# Replacements in a minibinder against a Mov34/MPN/PAD-1 family protein

The target was a Mov34/MPN/PAD-1 family protein from Gammaproteobacteria.

Target sequence: MSELVSTKDGNIFVRIEEDVIKVLEGHRQLTLNQPESGGILIGEYRGPHLNVIKVTTPNDGDIQSRFRFFRRSKQHQSIASKIWKESNETQTFIGDWHTHPEDHPRPSSIDITDWKRKLGNRKMVVIIQGRVSRWYGVWDGDKLIEARKERGFF

Starting binder: MLLKFVVDYVFPKPSKDHFEIIAIVKIPKEEARKNPLIRGKVGKDYVTVPLRFDEKNKEEALEKVKKVFEKLGLDYEQFLKAYAQ

Co-folded model of the target and the binder:
Amino acid sequence: MSELVSTKDGNIFVRIEEDVIKVLEGHRQLTLNQPESGGILIGEYRGPHLNVIKVTTPNDGDIQSRFRFFRRSKQHQSIASKIWKESNETQTFIGDWHTHPEDHPRPSSIDITDWKRKLGNRKMVVIIQGRVSRWYGVWDGDKLIEARKERGFF
Amino acid sequence: MLLKFVVDYVFPKPSKDHFEIIAIVKIPKEEARKNPLIRGKVGKDYVTVPLRFDEKNKEEALEKVKKVFEKLGLDYEQFLKAYAQ
């Protein structure tokens, strides 16, 4: 089942496809030796809202350690460019994801600094996959706004 | 009596064995107060109501939208115009 998350003020909703969720959960840091994982989120803008449709995963060009994931591989960009062309210019890079080894993650100051550098002045989705739960944010081009999972709507 | 509202966006998505519709509905605050069943995120001028329908197929999903819109006092034909674009 897909997930729907939103900012507290109700101005931005993010839909996340089930296949994306399954990939994130498959990369959870469930053992002590498992390095941080990450990649990009690909999807579409829908007015003020976002639809996360695809996700990339680590590859040989990336740097992974127990404490950090550094997305360095050119393959992430290449995958995004291919999808953009194949989708008739509707699906594009719309966010970033990585894992934390704790059960209920929150962004670190290092995460926020990295996002400021990587995400630019565009509206973006950021997701941190913990061992048990996920933390969701919307980068509005300048600052990070926490988003929460929606439940119990009609 | 039907309430004034806007369909902010509609996400129809067929899946392997079901059909999902997410509708983001904005209802002016003064209209939302007319029906206590309306619950959502309170913004500056609107209450934003996310609605999720996940049924066996498109026809059943749309029928559920119709039933919920009628319960909330929202015009289903207005939804259909937004759905069709």
């Amino acid at each position: 089942m897909s997930e729907l998350v939103s900012t507290k003020d109700g101005n931005i909703f993010v839909r996340i496809e089930e296949d994306v969720i399954k990939v994130l959960e498959g990369h959870r840091q469930l053992t002590l030796n498992q390095p941080e994982s990450g990649g990009i989120l690909i999807g579409e803008y829908r007015g003020p809202h976002l639809n996360v449709i695809k996700v990339t995963t680590p590859n040989d060009g990336d740097i992974q350690s127990r404490f950090r994931f550094f997305r360095r591989s050119k393959q992430h960009q290449s995958i995004a460019s291919k999808i953009w062309k194949e989708s008739n210019e509707t699906q594009t890079f719309i966010g970033d994801w990585h894992t934390h080894p704790e059960d209920h993650p929150r962004p670190s100051s290092i995460d926020i600094t990295d996002w400021k550098r990587k995400l630019g002045n565009r509206k973006m989705v950021v997701i941190i996959q913990g061992r048990v739960s996920r933390w969701y944010g919307v980068w509005d081009g300048d600052k990070l706004i926490e988003a929460r999972k929606e439940r119990g709507f009609f | 009596m039907l309430l004034k509202f806007v369909v902010d966006y509609v996400f129809p998505k067929p899946s392997k064995d079901h059909f999902e519709i997410i509708a983001i509905v904005k209802i002016p605050k003064e209209e939302a107060r007319k029906n206590p069943l309306i619950r959502g995120k309170v913004g500056k001028d609107y209450v934003t109501v996310p609605l999720r329908f996940d049924e066996k197929n498109k026809e059943e999903a749309l029928e559920k939208v119709k039933k919920v819109f009628e319960k909330l006092g929202l015009d289903y034909e207005q939804f259909l115009k937004a759905y069709a674009q």

All structures and binding effects described here were computed, and none was measured.

## 1. V10L, E55R and Q78A

Binder Val10 (strand 1), Glu55 (strand 3) and Gln78 (helix 3) had no persistent target contacts. Replacing them together was a predicted win for binding, and this mutant became the best design so far. Leu10 formed a backbone hydrogen bond to target Arg46, while Arg55 and Ala78 stayed unengaged. Binder Tyr9 gained packing on target His49, and binder Lys13 lost packing on target Arg15. Strand 1 may have settled more favorably, but no replacement was tested alone.

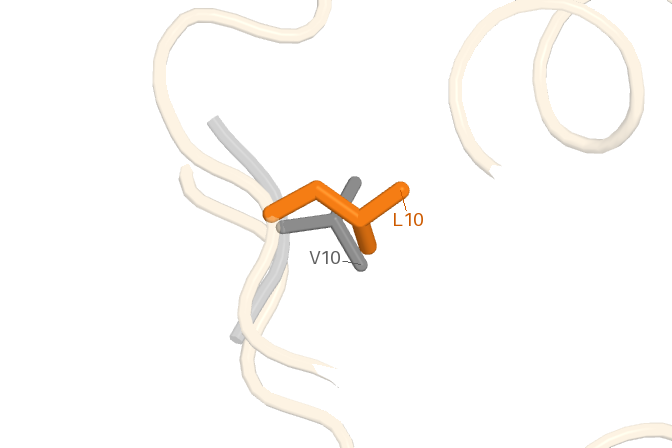
V10L, with the old side chain gray and the new one orange; target residues, blue in close-ups, are too distant to be drawn here. These views use one predicted model apiece and draw its polar contacts as dashes; the text goes by what most predictions agree on, which may be fewer bonds.

## 2. L72F

Binder Leu72, in helix 2, packed against target Phe154. L72F was expected to leave affinity essentially intact and was not retained. Phe72 only grazed Phe154, so the larger ring apparently offered no advantage.

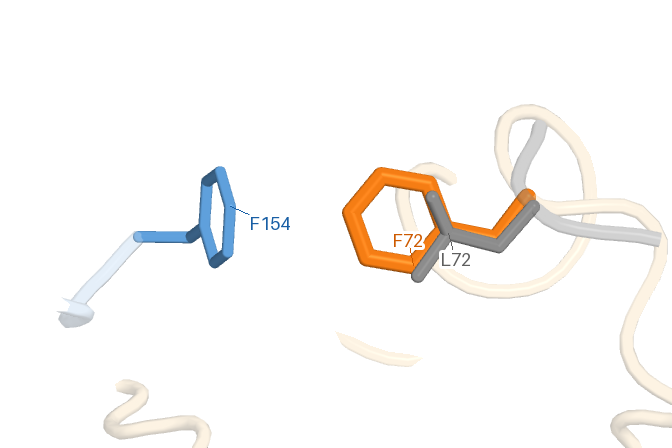
L72F beside target Phe154.

## 3. I24T and K41M

Binder Ile24, in strand 2, packed on target Phe13. The binder's loop residue Lys41 hydrogen-bonded to target Ser6, formed a salt bridge with Glu150, and lay against Ser6, Gly10 and Phe13. Predicted affinity after these replacements was greatly reduced, and no reliable complex emerged. Methionine lacks lysine's charge and threonine offers less hydrophobic surface than isoleucine, so either could have contributed.

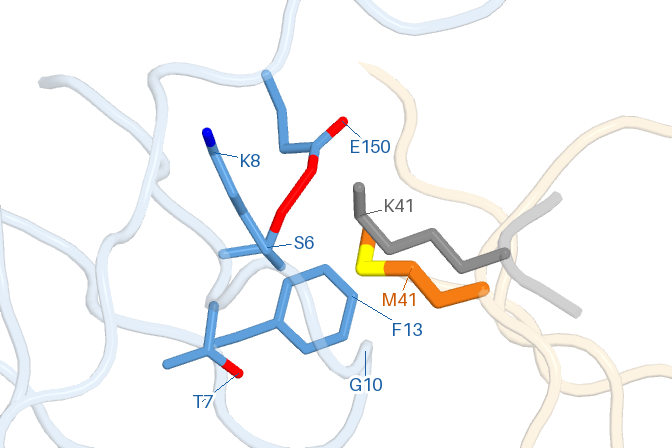
K41M with target Ser6, Gly10, Phe13 and Glu150.

## 4. T48I and L51F

In binder strand 3, Thr48 rested on target Phe13 and Leu51 on target Phe154. With both replacements included, the binder was predicted to outbind the best design so far, and it took that place. Ile48 reached target Gly10 as well as Phe13, and Phe51 still met Phe154. Binder Val49 and Pro50 gained packing on target Phe154 and Phe153, respectively, while binder Val68 lost Phe154. More nonpolar surface plausibly suited these aromatic residues, though the credit could not be divided.

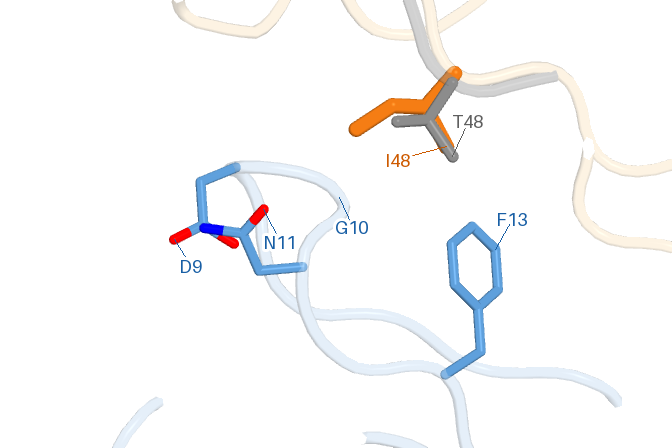
T48I with target Gly10, Asn11 and Phe13.

## 5. S15K

Ser15, in a binder loop, made no lasting target contact. Against S15K, the best design so far remained the better predicted binder. Lys15 formed a salt bridge with target Glu17 but also approached target Arg15, and repulsion between the like charges may have outweighed the gain.

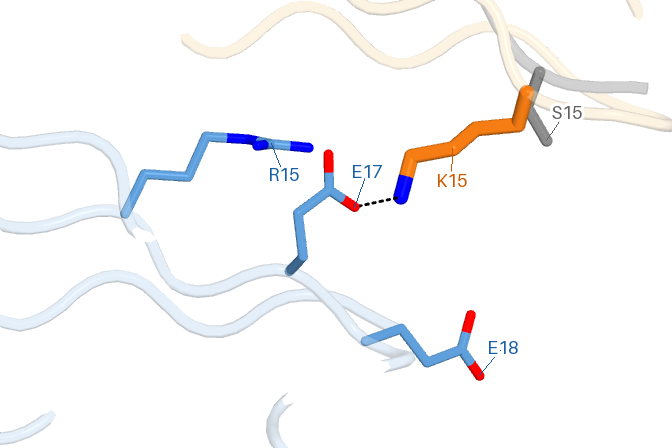
S15K near target Arg15, Glu17 and Glu18.

## 6. I48F

Binder Ile48 lay against target Gly10 and Phe13. In the modelled complex, I48F was an affinity-reducing change. Phe48 kept both partners, binder Lys41 gained packing on target Ser6, and binder Pro50 gained a backbone hydrogen bond with target Phe154. However, Pro50 lost its packing on target Phe13, suggesting that the ring disturbed the neighboring fit.

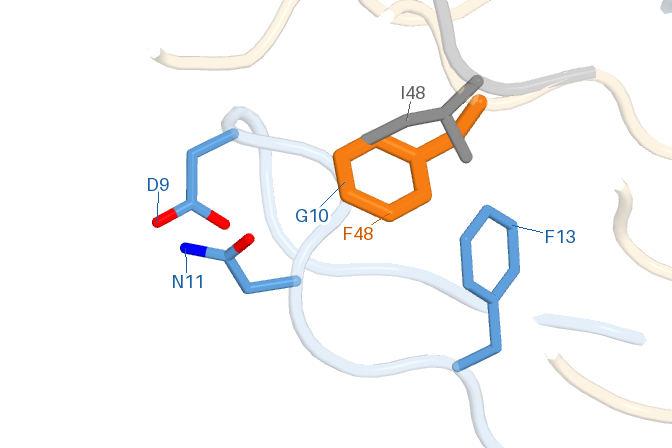
I48F with target Gly10, Asn11 and Phe13.

## 7. I22Y

Binder Ile22, in strand 2, packed on target Leu4 and Arg15. I22Y was a heavy predicted loss for binding. Tyr22 retained only Arg15, and binder Glu20 lost its hydrogen bond to target Ser2 and its salt bridge with Arg15. Target Asn51 gained a hydrogen bond from binder Tyr9 but lost packing with binder Phe11. Tyrosine was probably too bulky to preserve the surrounding contacts.

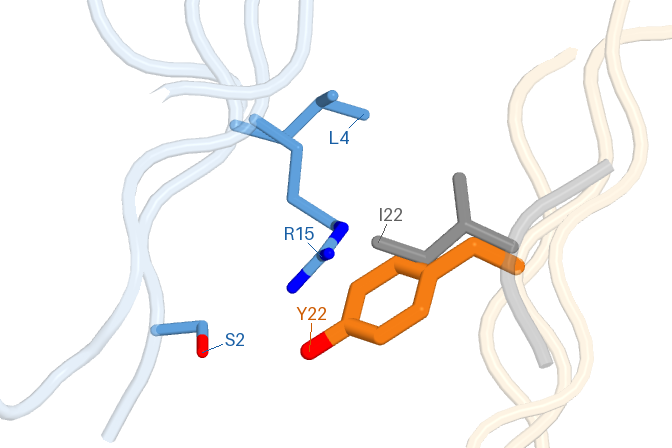
I22Y with target Ser2, Leu4 and Arg15.

## 8. K41D

Binder Lys41 bonded to target Ser6, packed on Gly10 and paired with Glu150. K41D was expected to lower affinity sharply, and the mutant could not be placed on the target with confidence. Aspartate is shorter and oppositely charged, so it probably forfeited these interactions and may have repelled Glu150.

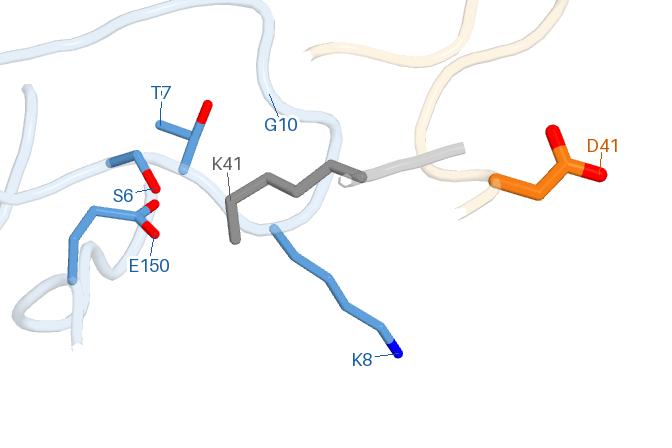
K41D laid onto the earlier design's pose, with target Ser6, Gly10 and Glu150.

## 9. L72I

Binder Leu72 contacted target Phe154 from helix 2. Computed affinity after L72I was reduced. Ile72 still packed on Phe154, so the contacts did not explain the decline. Branching close to the backbone, which isoleucine has and leucine and phenylalanine lack, may have suited the helix less well.

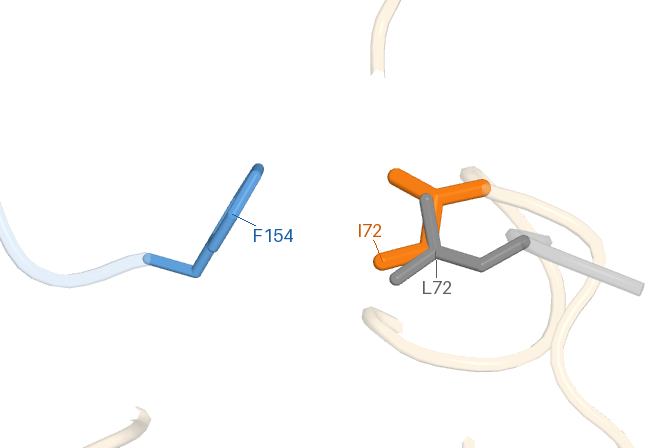
L72I beside target Phe154.

## 10. K41M, F51H and R52T

Binder Lys41 engaged target Ser6, Gly10 and Glu150, and binder Phe51 met target Phe154. Binder Arg52, in strand 3, packed on target Met1 and Phe153 and hydrogen-bonded to the backbone and side chain of Ser2. With these replacements, the binder was predicted to fall far short of the best design so far. Its binding position was unresolved, and the loss of positive charges or the more polar ring at position 51 could each have mattered.

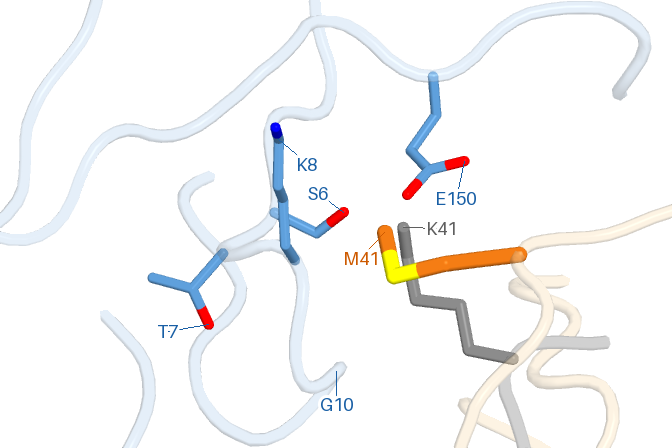
K41M with target Ser6, Gly10 and Glu150.

## 11. I24M, R52E and F53M

Binder Ile24 touched target Phe13, binder Arg52 held target Met1, Ser2 and Phe153, and binder Phe53, in strand 3, had no regular partner. The best design so far was predicted to bind far better than this mutant, which gave no dependable complex. Glutamate cannot donate arginine's side-chain hydrogen bonds, making R52E a plausible but unproven cause.

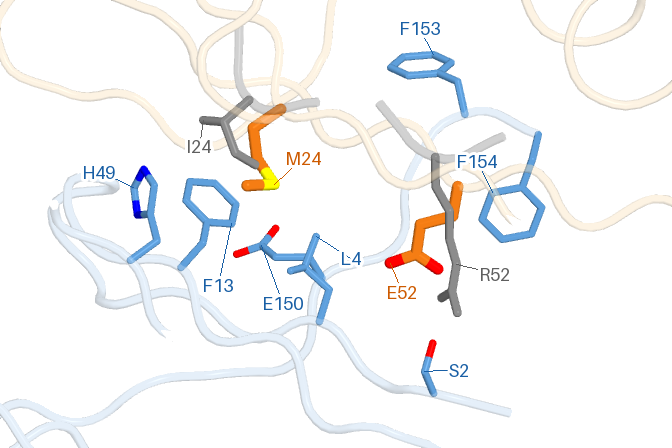
R52E and I24M with target Ser2, Leu4, Phe13, His49 and Phe153.

## 12. F11A and E20S

Binder Phe11, in strand 1, packed on target Arg15, Arg46 and Asn51. Binder Glu20, in strand 2, bonded to target Ser2 and paired with Arg15. Together the replacements were a strongly affinity-reducing change in the prediction, leaving the binder's placement uncertain. Both shortened residues that met target Arg15, presumably sacrificing packing and charge pairing at once.

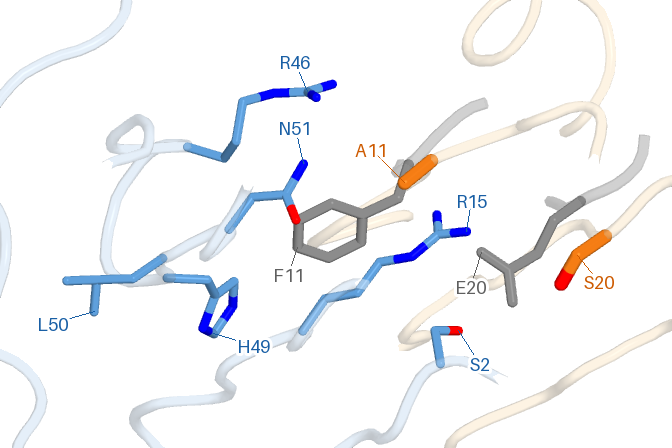
F11A and E20S with target Ser2, Arg15, Arg46 and Asn51.

## 13. Y9F, K13R and E20L

In binder strand 1, Tyr9 packed on target Arg46 and His49, and Lys13 paired with target Glu17. Binder Glu20 engaged target Ser2 and Arg15. The combination was a predicted loss for binding.

Phe9 only brushed Arg46, and Leu20 scarcely reached Arg15. Arg13 packed on Glu17, made a backbone hydrogen bond to it, and formed a salt bridge with target Asp19. Binder Asp8 traded its His49 hydrogen bond for packing, binder Leu10 gained packing on Arg15 and Arg46, and binder Phe11 lost Arg15 and target Asn51. The lost polar bonds may have outweighed the gains.

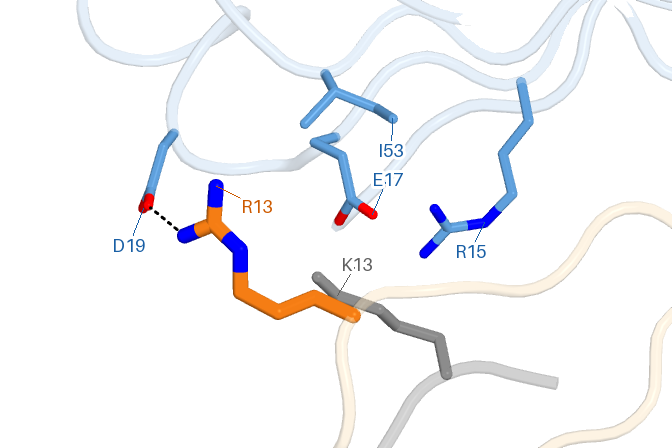
K13R with target Arg15, Glu17 and Asp19.

## 14. F11R, E20D and L37M

Binder Phe11 lay against target Arg15, Arg46 and Asn51, and binder Glu20 engaged target Ser2 and Arg15. The binder's loop residue Leu37 grazed target Phe154. These replacements were expected to lower affinity. Arg11 made a backbone hydrogen bond to Asn51 but brought positive charge near Arg46. Asp20 kept the salt bridge without reaching Ser2, and Met37 remained marginal. Repulsion and the shorter acid were both possible causes.

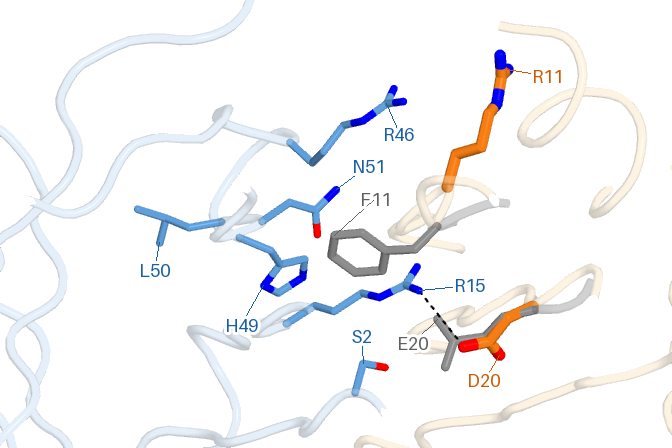
F11R and E20D with target Ser2, Arg15, Arg46 and Asn51.

## 15. F11A, L37F and K41Q

Binder Phe11 covered target Arg15, Arg46 and Asn51, binder Leu37 skimmed target Phe154, and binder Lys41 met target Ser6, Gly10 and Glu150. Predicted affinity after the replacements was much reduced, with no trustworthy binding arrangement. Removing the ring at position 11 and the charge at position 41 probably weakened separate parts of the interface, although their shares were unknown.

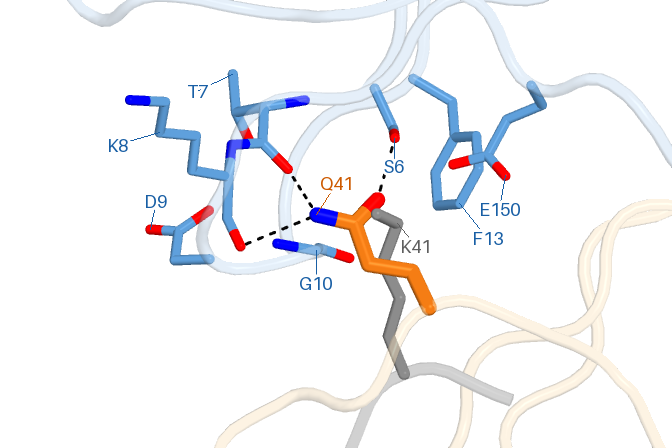
K41Q with target Ser6, Gly10, Phe13 and Glu150.

## 16. R39M

Arg39, in a binder loop, touched target Phe154 only lightly. With R39M included, the binder was predicted to underperform the best design so far. Met39 made similarly faint contact, leaving the decline unexplained.

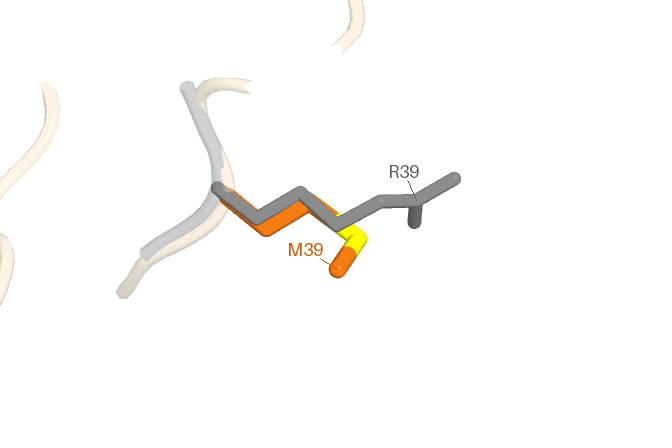
R39M, with no target residue near enough to be drawn.

## 17. I48Y

Binder Ile48 packed on target Gly10 and Phe13. Against I48Y, the best design so far was again the better predicted binder. Tyr48 kept both contacts and hydrogen-bonded to target Asn11, while binder Arg39 and Lys41 gained packing on target Phe154 and Ser6, respectively. As with I48F, binder Pro50 lost target Phe13, supporting the inference that a ring at position 48 disturbed its neighbor.

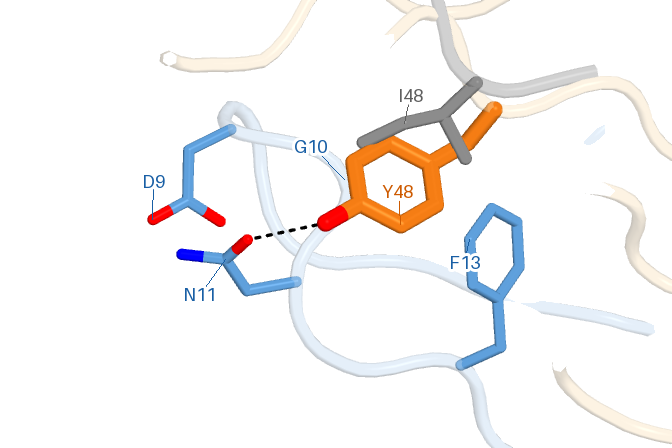
I48Y with target Gly10, Asn11 and Phe13.

## 18. Y9G

Binder Tyr9 rested on target Arg46 and His49. In the modelled complex, Y9G was an affinity-enhancing change, and the mutant became the best design so far. Gly9 hardly touched His49. Binder Lys13 gained packing on target Glu17, and binder Ile22 lost packing on target Arg15. These contacts did not account for the improvement, though glycine's flexibility may have eased the fit of strand 1.

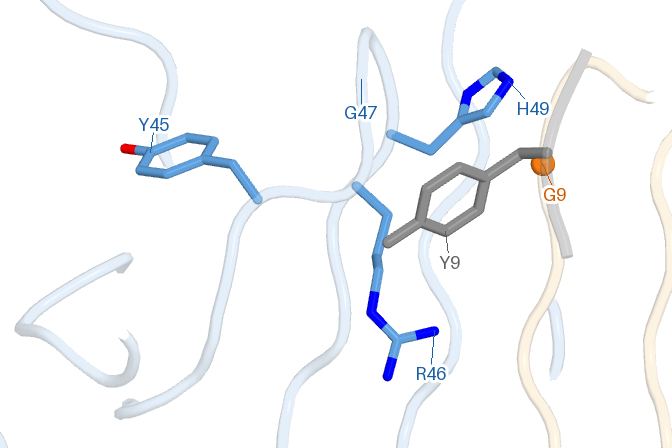
Y9G with target Tyr45, Arg46, Gly47 and His49.

## 19. P50L

Binder Pro50, in strand 3, packed on target Phe153. P50L was a predicted win for binding and was retained. Leu50 packed on target Leu4, Phe13, Glu150 and Phe153, and both it and binder Arg52 formed backbone hydrogen bonds with target Phe154. Leucine probably filled this largely hydrophobic site better, while supplying the backbone NH that proline lacks.

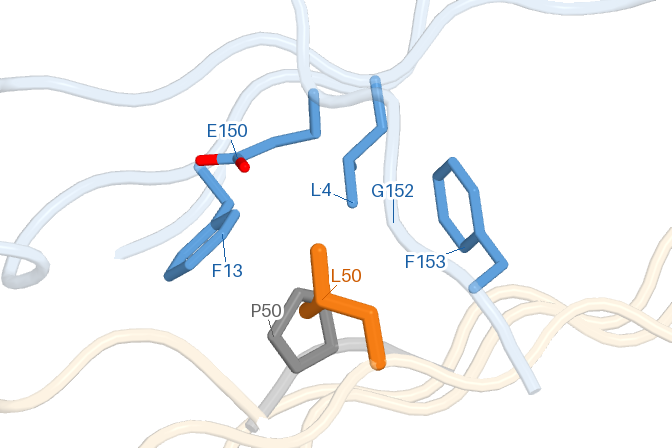
P50L with target Leu4, Phe13, Glu150 and Phe153.

## The best design and what the predictions favor

The best design overall carried Y9G, V10L, T48I, P50L, L51F, E55R and Q78A. It was predicted to bind far better than the starting binder, with a confidently modelled interface.

Final binder: MLLKFVVDGLFPKPSKDHFEIIAIVKIPKEEARKNPLIRGKVGKDYVIVLFRFDRKNKEEALEKVKKVFEKLGLDYEAFLKAYAQ

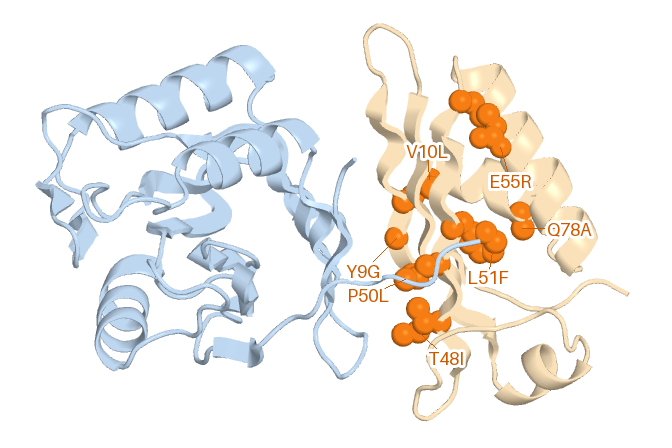
The whole final complex, with the target pale blue, the binder pale orange, and side chains that differ from the start as orange spheres.

The predictions favored nonpolar coverage of target Leu4, Phe13, Phe153 and Phe154. Aliphatic binder residues Ile22, Ile24, Ile48 and Leu50 covered the Leu4 and Phe13 surface, while Val49, Phe51, Val68 and Leu72 surrounded Phe154. Strand 3 also bonded to the backbone of Phe154.

Around this patch, they favored long, charged binder side chains: Lys41 for target Ser6 and Glu150, Glu20 for Ser2 and Arg15, and Arg52 for Met1, Ser2 and Phe153. In strand 1, binder Phe11 lay against target Arg15, Arg46 and Asn51, with Asp8 bonding to His49 and Lys13 pairing with Glu17. Glycine was preferred to tyrosine at binder position 9. Support for Phe11, Glu20, Ile24 and Arg52 came only from their contacts and from combined replacements.

On the binder, the predictions disfavored tyrosine at position 22, aromatic rings at 48, isoleucine at 72, and loss of Lys41 or Arg39. Added positive charge near target Arg15 or Arg46 also accompanied weaker predicted binding, and a new hydrogen bond or salt bridge did not by itself ensure an improvement.